Side-chain swaps in a minibinder for a PadR family regulator

The target is a PadR family transcriptional regulator from an unclassified Nonlabens.

Target sequence: MSNNQLYRGSLTTIILRLLEQEGKMYGYEITQKVKEITGGRMDIKEGALYPSLHKLQTEGHLTVAAEKVENRIRKYYSLTPQGKKQTLTMLSELREYMENMQAITNPKLAF

Starting binder sequence: MFEGYTPQEKADVLEAQRNYENLRAEFSNKQTLEILEDMIEQAEDMPKKRAFLISLYKKLKAQ

In silico complex, binder last:
Amino acid sequence: MSNNQLYRGSLTTIILRLLEQEGKMYGYEITQKVKEITGGRMDIKEGALYPSLHKLQTEGHLTVAAEKVENRIRKYYSLTPQGKKQTLTMLSELREYMENMQAITNPKLAF
Amino acid sequence: MFEGYTPQEKADVLEAQRNYENLRAEFSNKQTLEILEDMIEQAEDMPKKRAFLISLYKKLKAQ
């Protein structure tokens, strides 16, 4: 199992959490912030990032706005009200998953 | 196809090709076209990669 496969199930939660904290971000900012938080251990590739952003937008969790920045057009992503609610749900589910996996993979505490 | 490309430009195009193959395996043609539009927009500062992505978009749209 590659790291890309391991992270794929968590990527939507990561995107939602960052947008909930930061407000609006464009795609490159998202990848840079994850790299910063994880000390370089997570390098989200555009081939995983943009399909995830598209799914979240289609599902109604993100909205997209185009802005001119210098001589460039940037698409910024931000949470919809539905996306804010979904972020809380996904964070709760992720915390439960991590607690369960810690219990299962800790041979001393699994007694 | 890579005549005159820097090593970085070649790597970017090869990665774009792999990303496209993965999109075709996972998504419908319509969804793939929509995702390609996003990737094309983000590639404004990489003209070789952007041109390659546009060529993929046009080929898929013609199907």

All structures and outcomes here come from comparing computed predictions, and none is measured.

Is the binder with E15Q, E26F and E44R better than the starting design, our first incumbent?

Result: No, it is predicted to be poorer. The swaps remove three acids from the first helix and a loop. Neither design docks convincingly, so contacts cannot explain the loss.

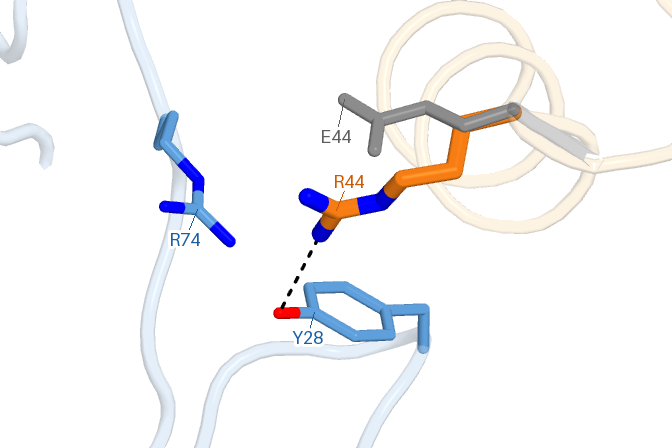
E44R near target Y28 and R74, with the old binder overlaid on the new pose (old side chain gray, new orange, target blue). Here and below, any dashes link polar atoms that lie close in one sampled model; some don't hold up in repeat predictions, and the text doesn't count them.

Do F27D, I35L and D45Y strengthen the binder's hold on the target?

Result: No, predicted binding weakens. Two loop residues and one in the second helix change, but placement remains too uncertain to say why that hurts.

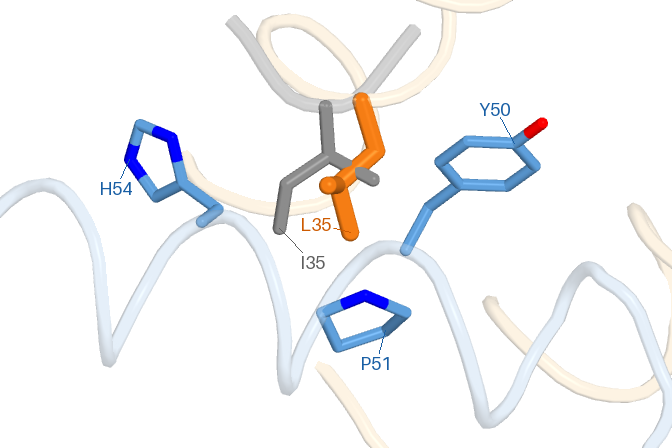
I35L with target Y50, P51 and H54.

Is the binder worse than the incumbent after M39I?

Result: No, it is predicted to bind better. A definite pose emerges, with I39 in the second helix resting against target E46 and Y50. Isoleucine, less flexible than methionine, may offer a steadier nonpolar surface. This design becomes the incumbent.

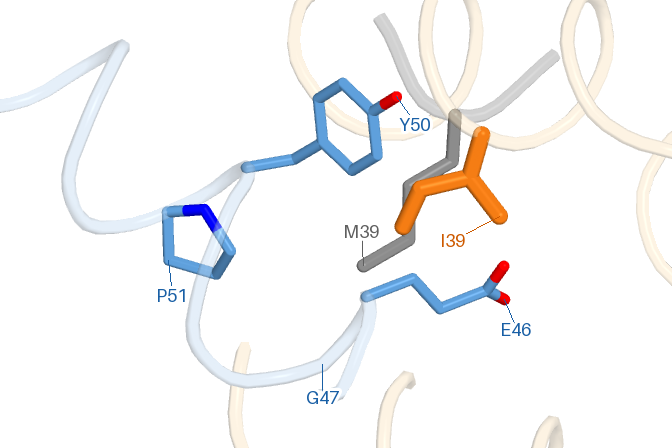
M39I with target E46, G47, Y50 and P51.

Is the E34D version a better binder?

Result: No, the two are predicted to be on par. In the second helix, E34 hydrogen-bonds to target H54, which the shorter aspartate only grazes. That bond seems dispensable, but the incumbent stays.

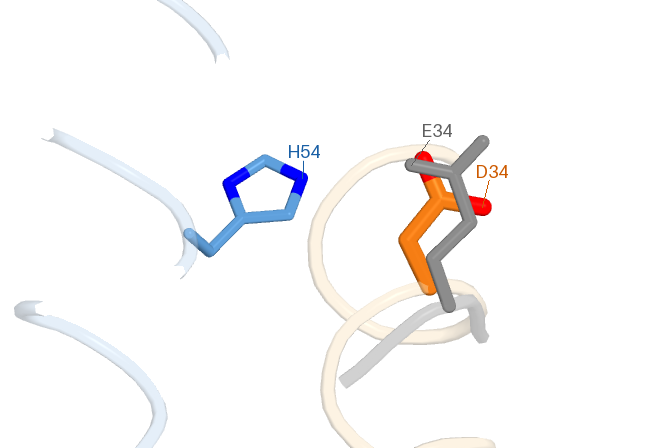
E34D with target H54.

Do L23W, Q31S and D38Y tighten the binder's grip?

Result: No, predicted binding is far weaker. In the incumbent, first-helix L23 meets target P51, Q31 meets target H54, and D38 lies against target Y50 while forming a salt bridge with target K75. The variant has no reliable placement. Added bulk or lost charge could be responsible.

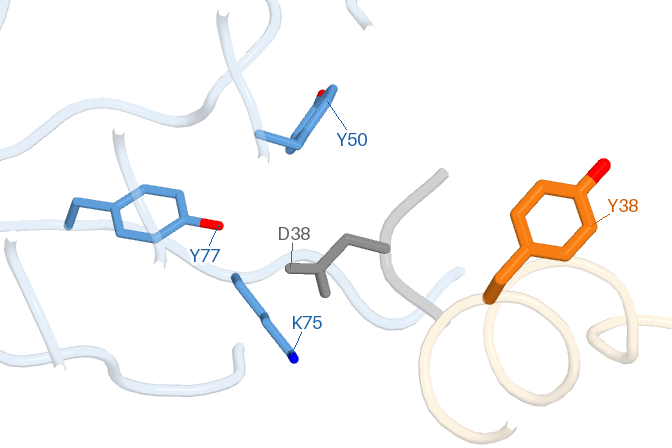
D38Y with target Y50, K75 and Y77, overlaid on the earlier pose.

Does K49Y leave the binder worse off?

Result: Yes, it is predicted to bind worse. From the third helix, K49 forms a salt bridge with target E46. Neutral tyrosine cannot, and the pose becomes uncertain, suggesting that this charge pair helps anchor the binder.

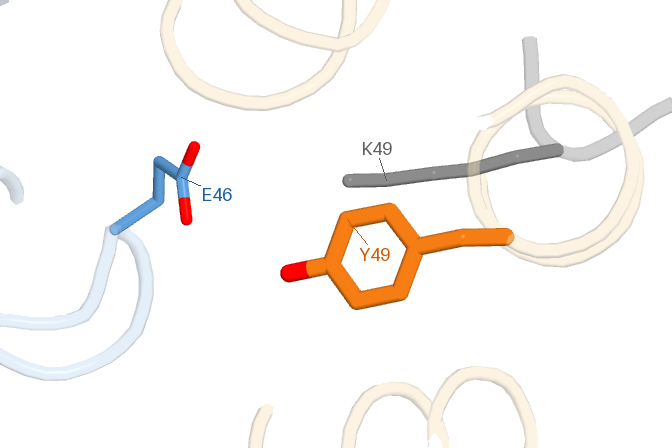
K49Y with target E46.

Does the version with I39L, E41K and E44I beat the incumbent?

Result: No, it is predicted to be far poorer and no longer docks clearly. Besides reshaping position 39, it alters both residues at target R72: E41, which hydrogen-bonds through backbone, and loop residue E44, which forms a salt bridge. Less negative charge beside that arginine may hurt, though no swap is isolated.

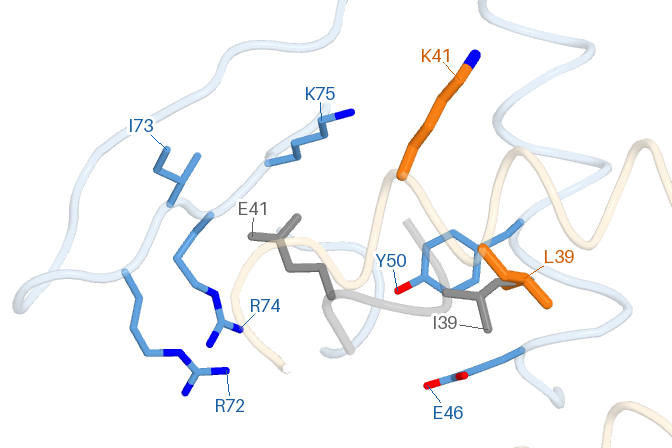
I39L and E41K with target E46, Y50 and R72 through K75.

Do E34D, I39K and E44S strengthen binding?

Result: No, modelled binding falls sharply, and the pose is unresolved. E34D alone made little difference, so suspicion falls on the others. Lysine brings charge to the nonpolar contact with target Y50, and serine gives up the bridge to target R72.

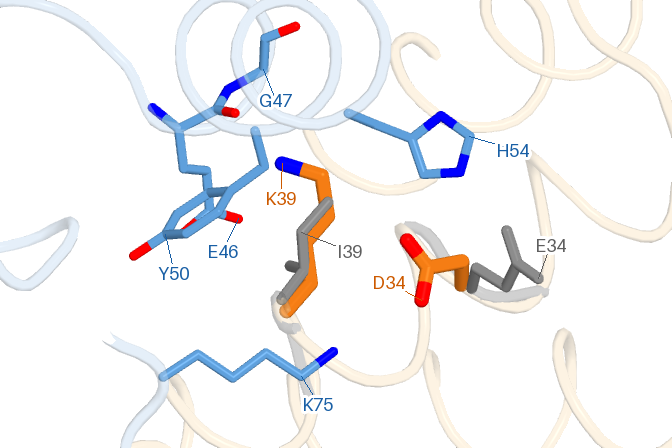
I39K and E34D with target E46, G47, Y50, H54 and K75, overlaid on the earlier pose.

Is the binder worse after N19Q, Q31T and I35F?

Result: Yes, it is predicted to bind far worse. Originally, first-helix N19 brushes target E46 and G47, Q31 meets target H54, and I35 nestles among target Y50, P51 and H54. Phenylalanine may overfill that spot, but with three swaps and no dependable pose, the cause is unclear.

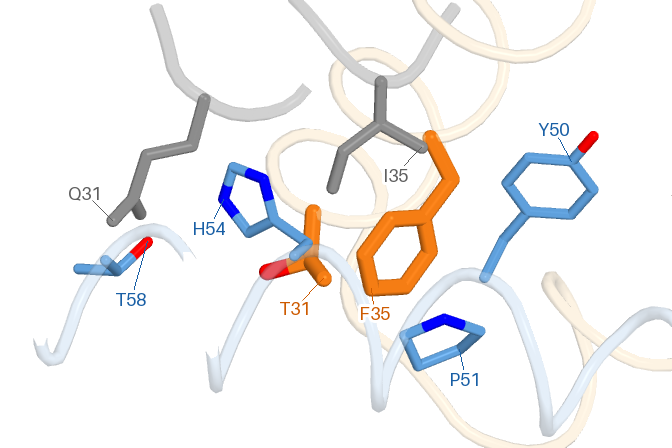
I35F and Q31T with target Y50, P51, H54 and T58.

Is the design with L23K, F27I and E41G a better binder?

Result: No, it is predicted to be much poorer, with uncertain placement. L23 and loop residue F27 both cover target P51, which a charged lysine and a smaller isoleucine may do less well. Glycine could also loosen the second helix near target R72.

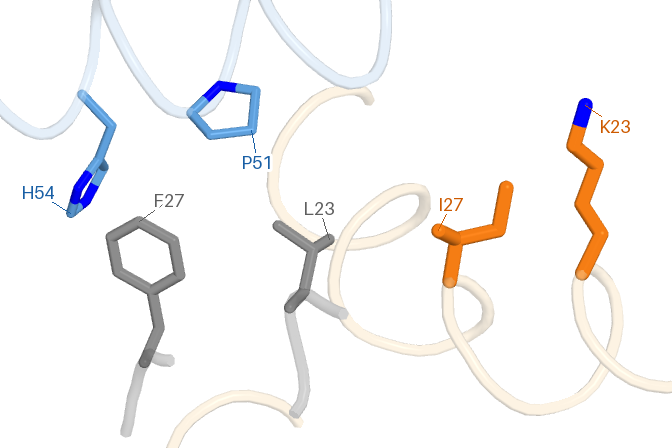
F27I and L23K with target P51 and H54, overlaid on the earlier pose.

Does L23A strengthen the hold on the target?

Result: No, predicted binding weakens, and the pose becomes doubtful. Alanine probably falls short of target P51, whose nonpolar ring leucine reaches.

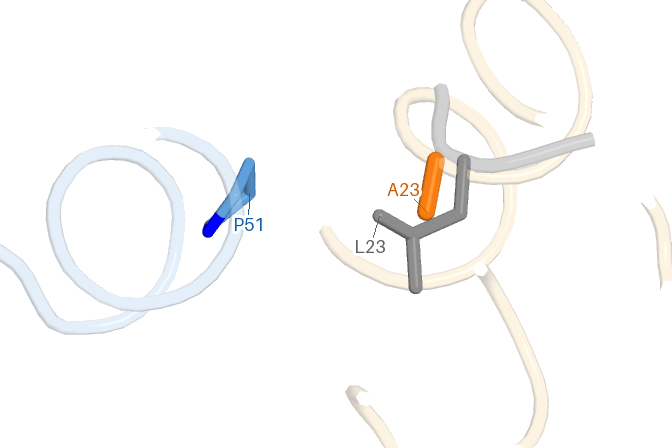
L23A with target P51.

Is the binder worse after Q42F?

Result: No, it is predicted to bind far better. In the second helix, Q42 rests on target Y50 alone, whereas phenylalanine reaches target Y28, E46 and Y50. A broad ring plausibly suits those two tyrosines. Binder E44 loses its close fit against target R72 but retains the salt bridge. This design is the new incumbent.

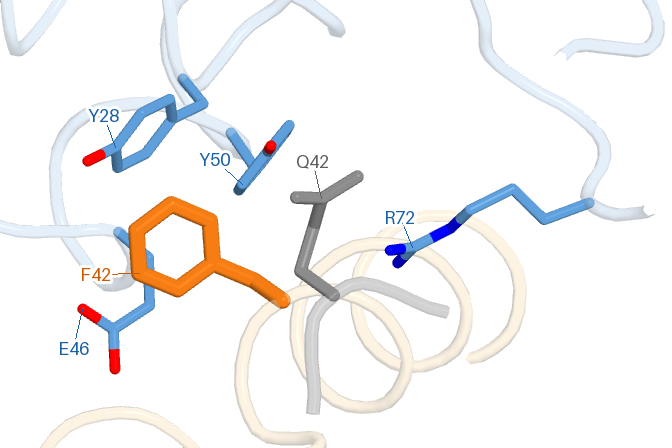
Q42F with target Y28, E46, Y50 and R72.

Is the version with E15K, I35Q and E44D better than the incumbent?

Result: No, it is predicted to be far poorer and lacks a clear placement. E15, which skims target K45, takes on the same charge as that lysine. Position 35 turns polar beside target Y50 and P51, and the acid bridging to target R72 shortens. Any of these could contribute.

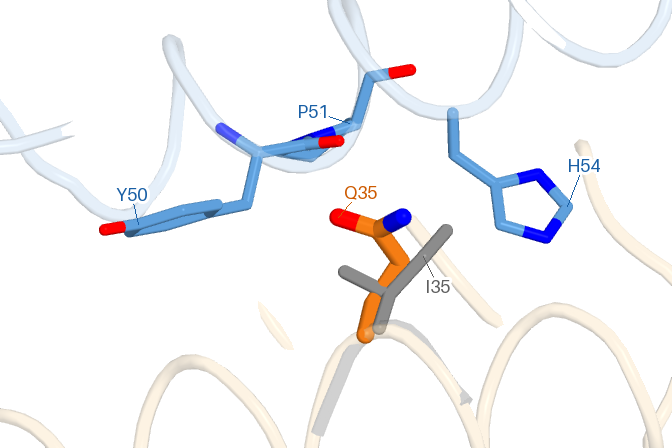
I35Q with target Y50, P51 and H54, overlaid on the earlier pose.

Do Q31E, E34D and I39F strengthen binding?

Result: Yes, predicted binding improves. E31 keeps glutamine's contact with target H54 and adds a hydrogen bond, while position 34 lets go of that histidine. F39 adds target G47 to its contacts with E46 and Y50, perhaps because glycine leaves room for a ring.

Elsewhere, binder F27 gains contact with target H54, binder D38 fits less closely against target K75, and binder E15 approaches the like-charged target E46. No single swap can take the credit, and all three enter the incumbent.

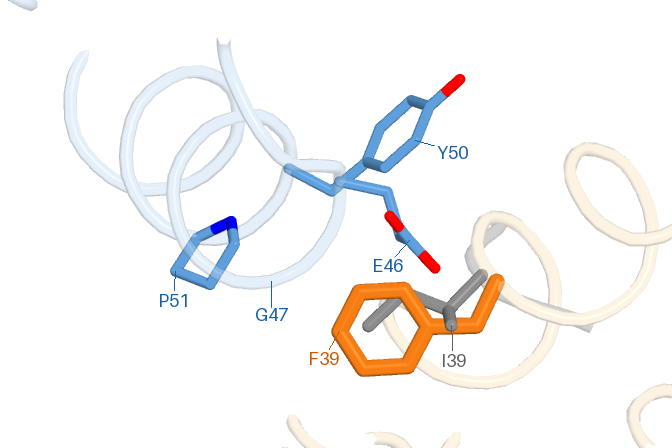
I39F with target E46, G47, Y50 and P51.

Is the binder worse after D38G?

Result: No, it is predicted to bind about the same. Glycine loses the bridge to target K75 and most contact with target Y50. Neighbors may compensate: binder D34 now bridges to K75 and hydrogen-bonds to target H54, while binder E37 leans against K75. The incumbent keeps D38.

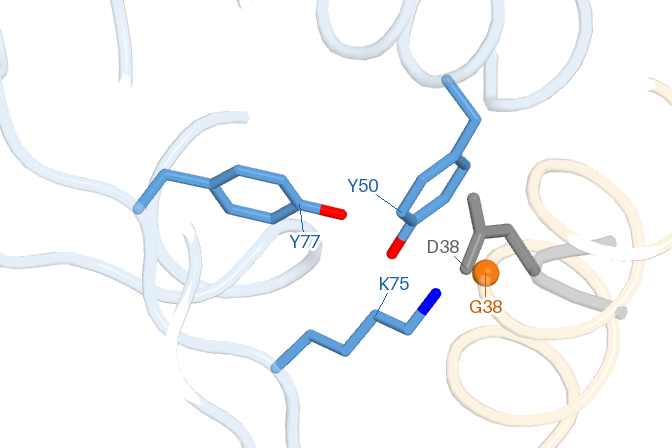
D38G with target Y50, K75 and Y77.

Is the D38L version a better binder?

Result: No, it is predicted to be far poorer, with no trustworthy pose. Since glycine is tolerated, losing aspartate's salt bridge is unlikely to be the whole explanation. A bulky nonpolar group may crowd target Y50 and K75 or keep other acids from that lysine, which would also fit the earlier design containing D38Y.

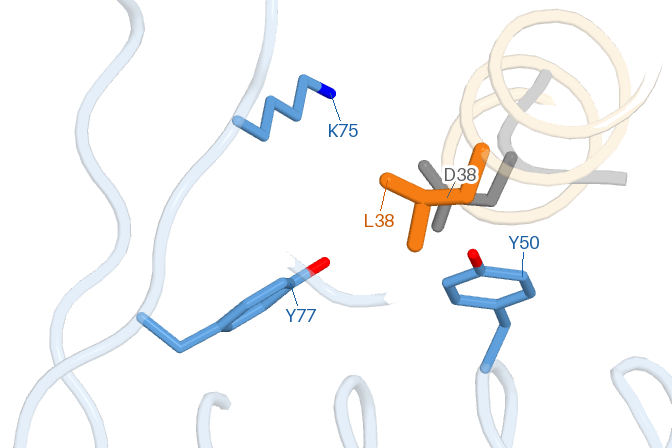
D38L with target Y50, K75 and Y77.

Do E26D, E31L and E41D strengthen the binder's hold?

Result: No, predicted binding is far weaker. The three glutamates engage target K55, H54 and R72 respectively, and no replacement keeps a lasting contact. Aspartate may be too short for the two salt bridges, and leucine's side chain cannot hydrogen-bond. Binder F27 also loses target H54 and binder I35 loses target Y50, although binder D38 gains a hydrogen bond to H54.

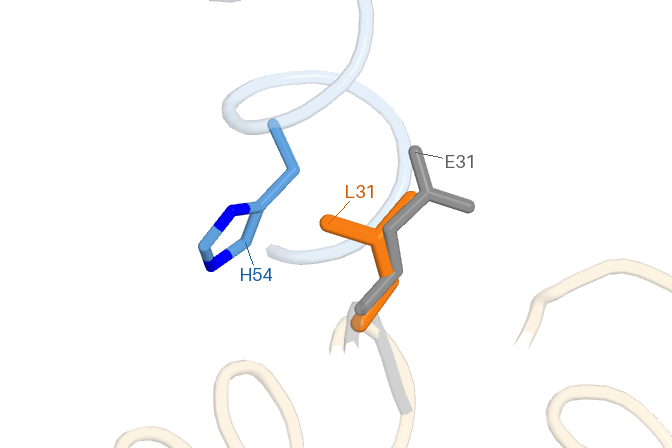
E31L with target H54.

Is the binder worse after I35V, E41K and F42Y?

Result: Yes, it is predicted to bind far worse, and its placement is uncertain. Valine trims the side chain facing target Y50, P51 and H54, lysine replaces an acid paired with target R72, and tyrosine adds a hydroxyl to the ring beside target Y28. Their separate effects are unknown.

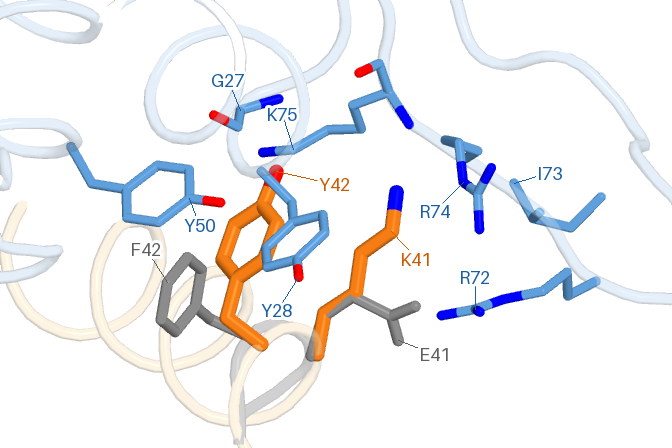
F42Y and E41K with target G27, Y28, Y50 and R72 through K75, overlaid on the earlier pose.

The best design carries Q31E, E34D, M39F (by way of isoleucine) and Q42F. It has a confidently modelled interface and is predicted to bind far better than the start.

Final binder sequence: MFEGYTPQEKADVLEAQRNYENLRAEFSNKETLDILEDFIEFAEDMPKKRAFLISLYKKLKAQ

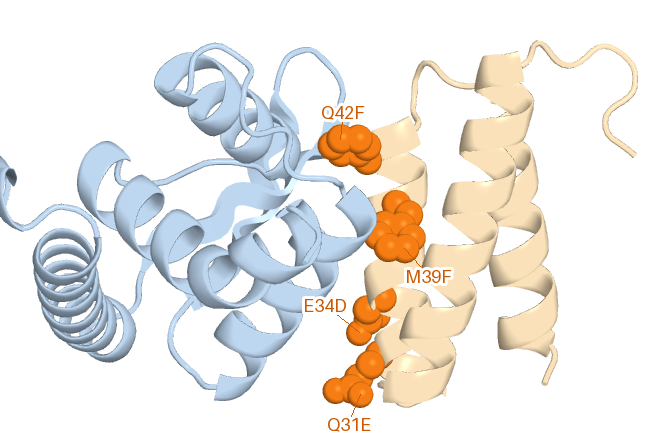
The final complex, with the target pale blue, the binder pale orange and changed side chains as orange spheres.

What does this target want from a binder?

The predictions favor nonpolar cover for the target helix running from E46 to K55. Binder L23 and F27 cover target P51, I35 sits among target Y50, P51 and H54, and phenylalanines at 39 and 42 share target Y50, with F42 also reaching target Y28. Single swaps best support the aromatic ring at 42 and leucine over alanine at 23.

Around this patch, they favor complementary polar groups: binder K49 for target E46, E26 for target K55, E31 for target H54, and E41 and E44 for target R72. Of these, only K49 is tested alone. Binder position 34 accepts either acid, and 38 accepts aspartate or glycine.

The predictions argue against nonpolar bulk at 38, shrinking L23 and losing the charge at 49. More tentatively, since the evidence comes from combined swaps, they discourage replacing I35, putting charge at 39, and shortening or reversing the acids that face target K55 and R72.